Substitutions in a minibinder against a Gaiella monooxygenase

The target, antibiotic biosynthesis monooxygenase from Gaiella sp.: MFARVTTYELEEGRASESIDVFEPAIGRIRDLDGFVDAYFLVERDGRHAVTMTLWETLDTMERSRVSASSARTEAARDAGAEVTSTYELEVGIHSGASDAGRAMLGGRSRM

The starting binder, of 77 residues: SNADDVVTADFIAPDKDGREYTVQAAFDEKYDLPGAFIIDGNHEIDVFIDTDMTADEFIAYAKTLSYDELMELRRAQ

The site comprised a helical stretch of the target, from Glu62 to Thr73, and a strand, from Thr86 to Leu89. The binder's sheet lay against the former, and its fourth strand paired with the latter. All structures and effects on binding were computed, not measured. Each trial altered the incumbent, the best binder so far; substituted residues are always the binder's, and their partners the target's.

Trial 1. Ala3→Trp/Gly35→Arg changed a loop residue that grazed target Asp33 and Arg63, and a strand residue that grazed Val66. Predicted binding stayed about level, and the starting design was kept. Trp3 rested against target Leu32, Arg63 and Ser64, and Arg35 hydrogen-bonded to Ser69. Losses elsewhere, including binder Asp28's hydrogen bond to target Ser67, may have cancelled these gains.

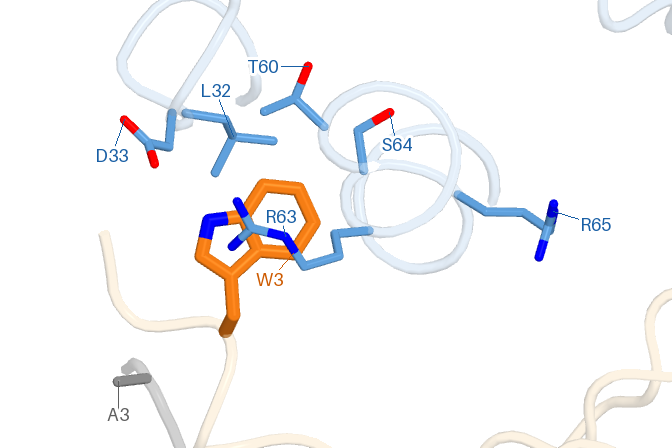
Ala3→Trp near target Leu32, Arg63 and Ser64, the old binder overlaid on the new pose, with the old side chain gray, the new orange and target residues blue. Throughout, dashed lines are the polar contacts of just the one model drawn; only those that persist from model to model count as bonds in the text.

Trial 2. Asn42→Ala/Phe48→Leu replaced a loop residue that touched target Leu89 and bonded to Glu88 backbone to backbone, and a fourth-strand ring lying on Ser69 and Thr73. The computed verdict was a large gain in affinity, making this the incumbent. Ala42 kept the backbone bond without touching Leu89, and Leu48 kept both helix contacts. Smaller side chains may have seated better, but the contacts did not explain so large a gain.

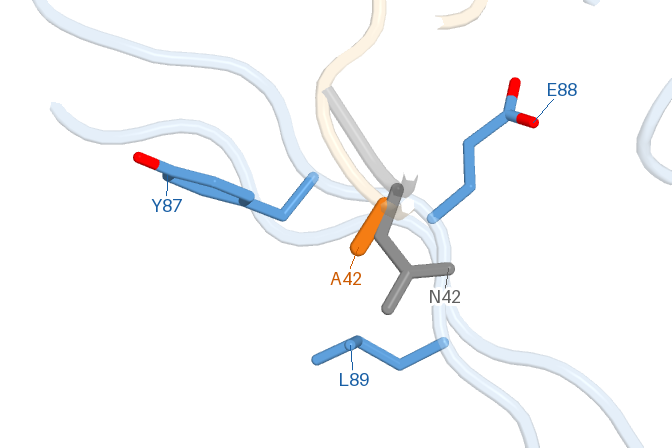
Asn42→Ala beside target Tyr87, Glu88 and Leu89.

Trial 3. Thr8→Glu/Asp46→Phe altered a residue barely reaching target Arg63, and an aspartate that hydrogen-bonded to Ser69 and formed a salt bridge with Arg72. The modelled variant appeared a far weaker binder, with no reliable placement on the target. A phenyl ring can make neither of the aspartate's polar interactions, a plausible cause, though Glu8 may have contributed.

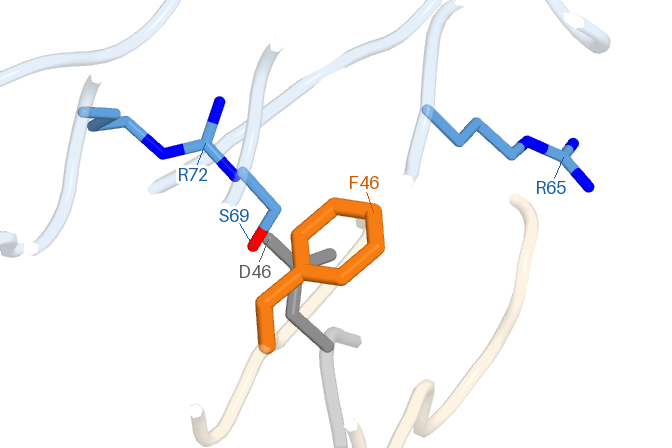
Asp46→Phe with target Arg65, Ser69 and Arg72.

Trial 4. The substitutions were Asn2→Asp/Gln24→Arg/Phe37→Leu/Glu44→Val. Asn2 skimmed target Asp31 and Asp33; Gln24 hydrogen-bonded to Arg65 and the Glu62 backbone; Phe37 covered Arg65, Val66 and Ser69; and Glu44 paired with Thr86 through its backbone and with Arg4 and Arg72 through its charge. The set was predicted to reduce affinity greatly. No dependable complex emerged. Placing arginine beside target Arg65 while removing a nearby acid could have been costly, but no single cause was isolated.

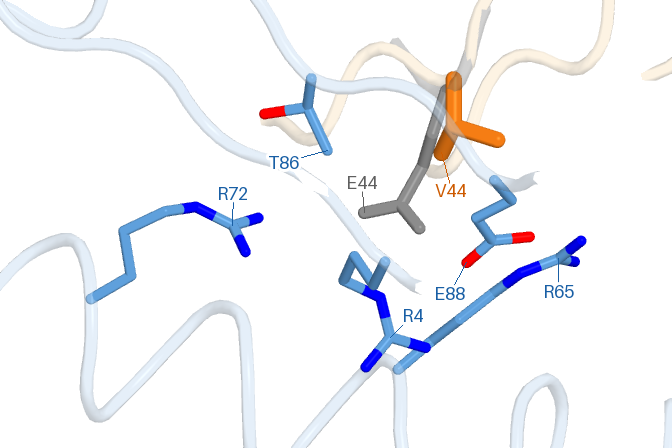
Glu44→Val among target Arg4, Arg65, Arg72, Thr86 and Glu88.

Trial 5. Gln24→Glu/His43→Tyr changed the amide bonded to target Glu62 and Arg65, and a fourth-strand residue resting on Tyr87. With these substitutions, predicted binding went down. Tyr43 touched target Ser85 as well as Tyr87, and Glu24 formed a salt bridge with Arg65. However, a carboxylate cannot donate a hydrogen bond to the Glu62 backbone, and it brought like charges together, which probably outweighed the bridge.

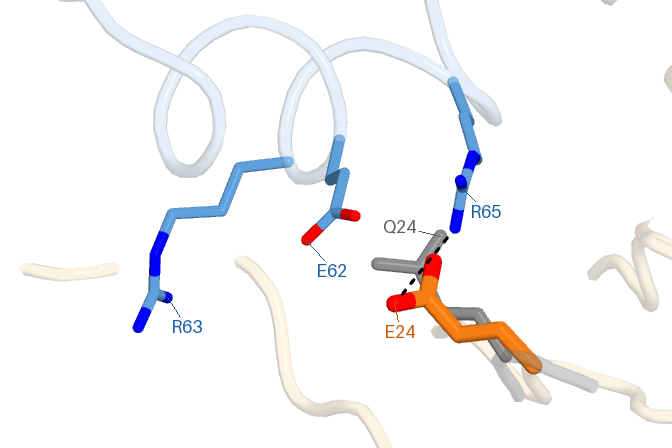
Gln24→Glu with target Glu62, Arg63 and Arg65.

Trial 6. In Ala3→Gln/Asp4→Lys/Asp46→Glu/Leu48→Met, the first two positions lay near target Asp33, while Asp46 held Ser69 and Arg72, and Leu48 lay on Ser69 and Thr73. The prediction was a loss in affinity. Gln3 hydrogen-bonded to the target backbone at Asp33, Thr60 and Ser64, Lys4 found no lasting partner, and Glu46 retained the aspartate's polar bonds. Met48 lost Thr73, so a poorer fit along the helix may have outweighed the new loop contacts.

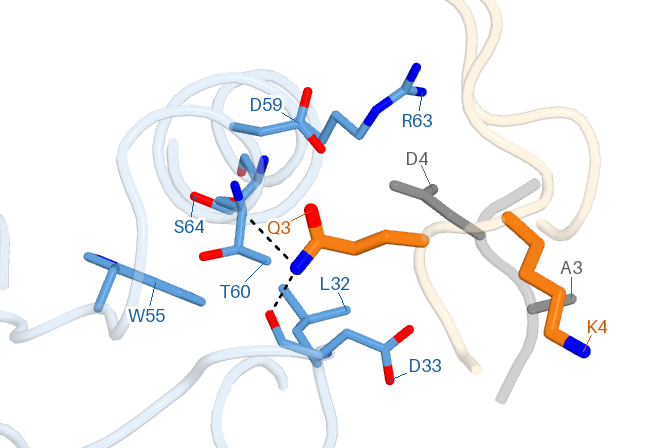
Ala3→Gln/Asp4→Lys near target Leu32, Asp33, Thr60, Arg63 and Ser64, the old binder overlaid on the new pose.

Trial 7. Ser1→Asp/Phe37→Ile replaced the terminal residue, which brushed target Asp33, and the third-strand ring over Arg65, Val66 and Ser69. In the model, this variant seemed a weaker binder. Asp1 made no stable contact. Ile37 reached the same partners as the ring, but the binder shifted, forming new contacts while losing its hydrogen bonds to target Arg63 and Glu62. The flat ring may have set the docking geometry in a way that branched isoleucine could not.

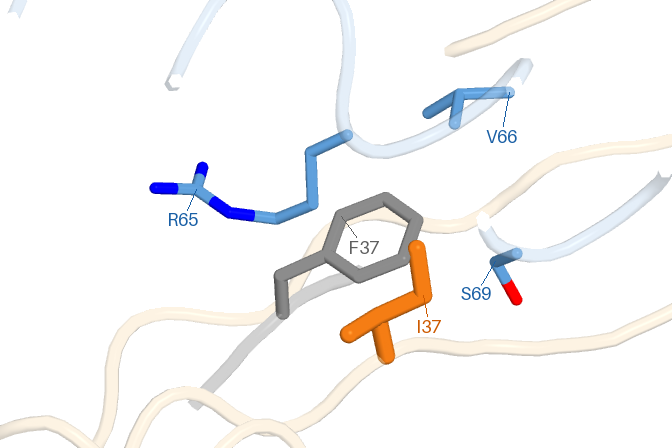
Phe37→Ile against target Arg65, Val66 and Ser69.

Trial 8. Phe37→Pro/Glu44→Asp changed the same ring and shortened the acid that bridged to target Arg4 and Arg72. The pair was predicted to reduce affinity sharply, and the binder could not be placed with confidence. Proline lacks a backbone NH and may have disrupted the binder's sheet, while aspartate has less reach than glutamate. Either could have been responsible.

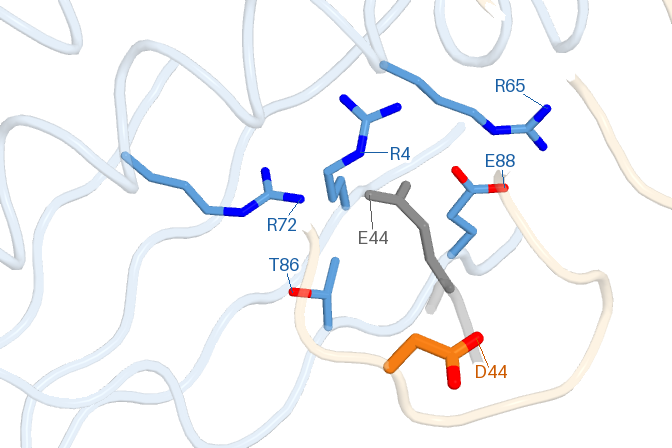
Glu44→Asp overlaid on the earlier design's pose, with target Arg4, Arg65, Arg72, Thr86 and Glu88.

Trial 9. Leu33→Thr/His43→Arg altered residues lying against target Ser70 and Tyr87, respectively. Predicted binding went up, and the variant became the incumbent. Thr33 made only glancing contacts, and Arg43 stayed on Tyr87. Binder Val6 now met target Val66 and binder Tyr31 met target Arg28, although Gln24 lost its hydrogen bond to Arg65. Threonine may have allowed a closer approach, and arginine suits an aromatic neighbour, but neither was tested alone.

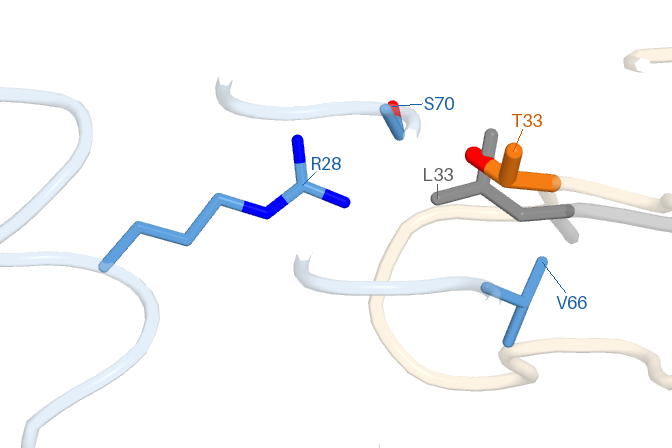
Leu33→Thr near target Arg28, Val66 and Ser70.

Trial 10. Ala26→Gln/Glu44→Gln enlarged a small second-strand residue facing target Val66 and neutralized the acid that bridged to Arg4 and Arg72 but lay near Glu88. The computed result was a loss in affinity. Gln44 kept the backbone pairing with target Thr86 and traded its salt bridges for a hydrogen bond to Arg65. Gln26 bonded to the backbone of Glu62 and Val66, while binder Gln24 lost Glu62 and regained Arg65, suggesting that the larger residue crowded its neighbour.

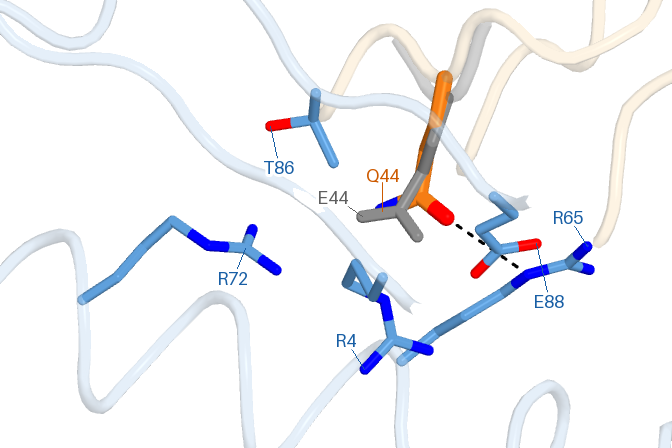
Glu44→Gln among target Arg4, Arg65, Arg72, Thr86 and Glu88.

Trial 11. Asp28→Gln/Arg43→Ala removed an acid that formed a salt bridge with target Arg28 and a hydrogen bond with Ser67, along with the side chain covering Tyr87. As modelled, the variant was a much weaker binder, without a trustworthy pose. Weakening separate parts of the interface at once probably left too little to hold it.

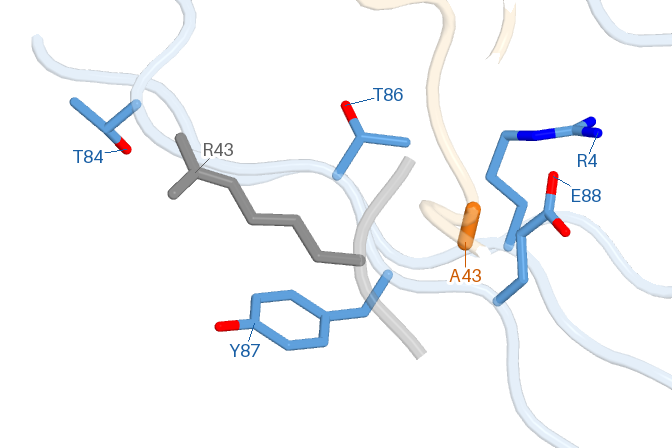
Arg43→Ala overlaid on the earlier design's pose, near target Thr86, Tyr87 and Glu88.

Trial 12. Asp4→Trp/Gln24→His replaced a loop acid, close to target Asp33 and now salt-bridged to Arg63, and the amide bonded to the Glu62 backbone. These substitutions were predicted to reduce affinity greatly. Trp4 lay on target Leu32, and His24 bonded to Arg65 instead of Glu62. Binder Val6 and Tyr31 also lost their packing, so the bulky rings may have unseated this end of the interface.

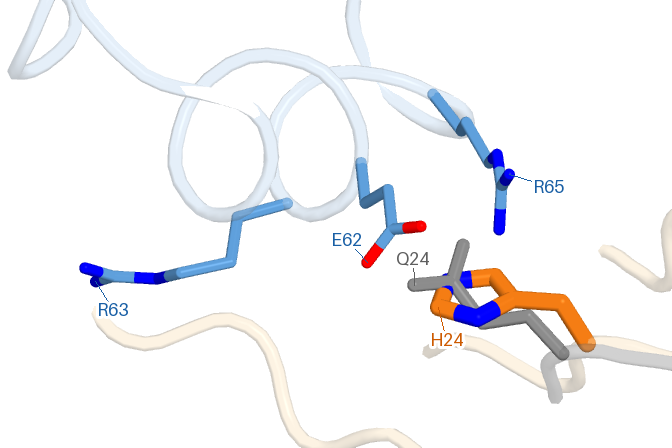
Gln24→His with target Glu62, Arg63 and Arg65.

Trial 13. In Asn2→Gln/Thr8→Ser/Gln24→Glu/Asp28→Met, the first two residues scarcely reached the target, whereas Gln24 held its Glu62 backbone and Asp28 held its Arg28 and Ser67. Predicted binding fell steeply, and no credible pose was found. The latter two substitutions were the likelier causes, echoing trials 5 and 11.

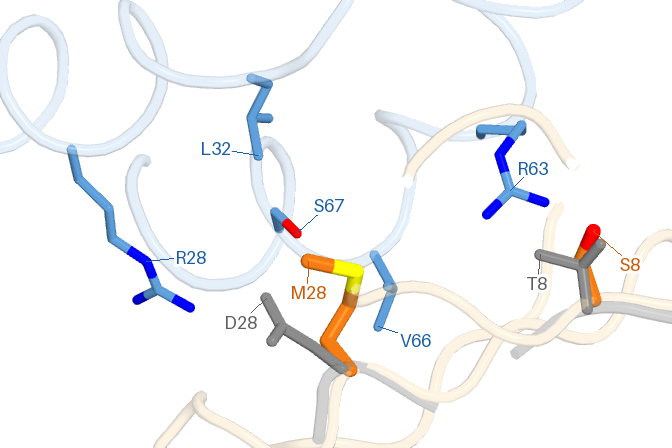
Asp28→Met/Thr8→Ser overlaid on the earlier design's pose, with target Arg28, Arg63, Val66 and Ser67.

Trial 14. The substitutions were Pro14→Thr/Pro34→Ala/Ile39→Met/Glu44→Gln. Pro14 had no regular partner, Pro34 grazed target Val66, Ile39 lay against Arg65, and Glu44 bridged to Arg4 and Arg72 near Glu88. The prediction was a gain in affinity, and this became the incumbent. Thr14 and Ala34 added no contacts, Met39 spanned target Arg65 and Glu88, and Gln44 bonded as in trial 10. Methionine's reach and relief of repulsion from Glu88 may both have helped. Since Gln44 appeared in both trials, its companions evidently decided the difference.

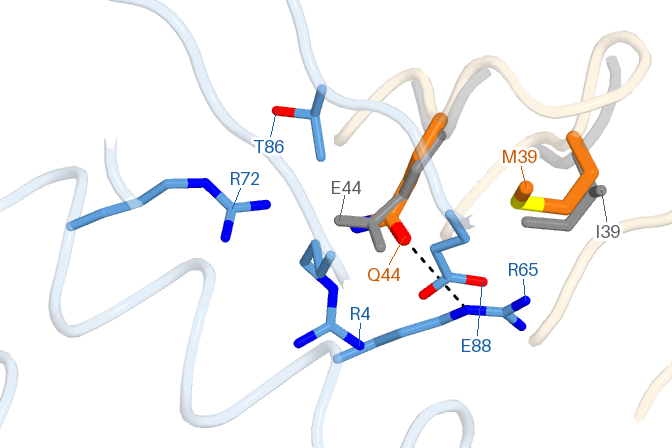
Glu44→Gln/Ile39→Met with target Arg4, Arg65, Arg72, Thr86 and Glu88.

Trial 15. Phe37→Ala/Met39→Ile removed the ring over target Arg65, Val66 and Ser69, and reverted the residue spanning Arg65 and Glu88. The modelled variant appeared a weaker binder. Ala37 only brushed Arg65, Ile39 fell short of Glu88, and binder Val6 left Val66. New contacts at the margins apparently could not replace the central packing.

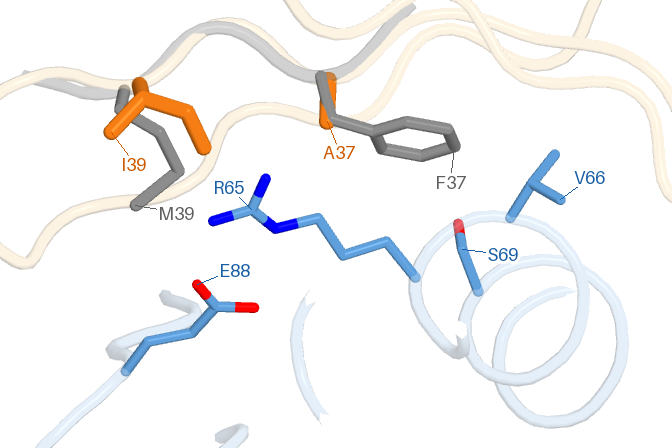
Phe37→Ala/Met39→Ile with target Arg65, Val66, Ser69 and Glu88.

Trial 16. Met39→Glu/Leu48→Phe changed the residue lying across target Arg65 and Glu88, and restored the original ring where leucine touched Ser69 and Thr73. The pair was predicted to reduce affinity. Glu39 formed a salt bridge with Arg65 but lost Glu88 and approached the like charge of Glu62, while Phe48 exchanged Thr73 for Ser70. Repulsion and poorer fit may each have contributed.

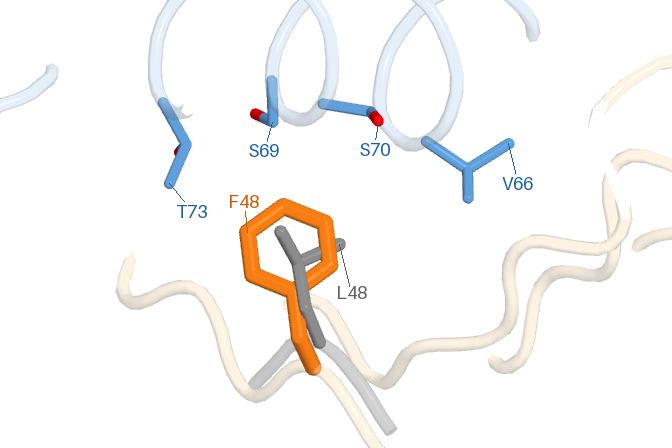
Leu48→Phe with target Val66, Ser69, Ser70 and Thr73.

The best design came from trial 14 and carried forward the substitutions of trials 2 and 9. It was predicted to bind far better than the start, with a confidently modelled interface.

Its sequence: SNADDVVTADFIATDKDGREYTVQAAFDEKYDTAGAFIMDGARQIDVLIDTDMTADEFIAYAKTLSYDELMELRRAQ

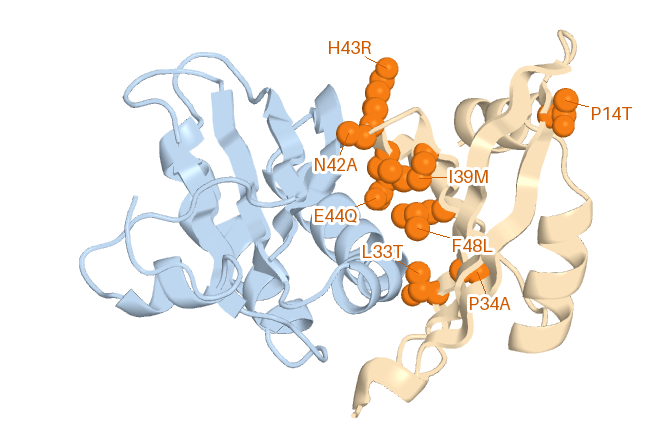
The final complex, target pale blue and binder pale orange, with side chains differing from the start as orange spheres.

Although substitutions were never tested singly, the predictions favor a binder that covers the target's helix with nonpolar side chains: an aromatic Phe37 over Arg65, Val66 and Ser69, small Ala26 and Val6 at Val66, a flexible Met39 between Arg65 and Glu88, and Leu48 at Ser69 and Thr73. Around these, they favor the amide of binder Gln24 at the target's Glu62 backbone, and short acids at binder positions 28 and 46, facing target Ser67 and Arg28, and Ser69 and Arg72, respectively. Along the target's strand, they favor backbone pairing through binder Ala42 and position 44, where glutamine or glutamate served, with a long Arg43 against target Tyr87.

The predictions argue against acids near target Glu62, even when they bridge to Arg65, and against replacing binder Phe37, Gln24 or Asp28. Extra contacts from the binder's N-terminal loop never accompanied a predicted improvement.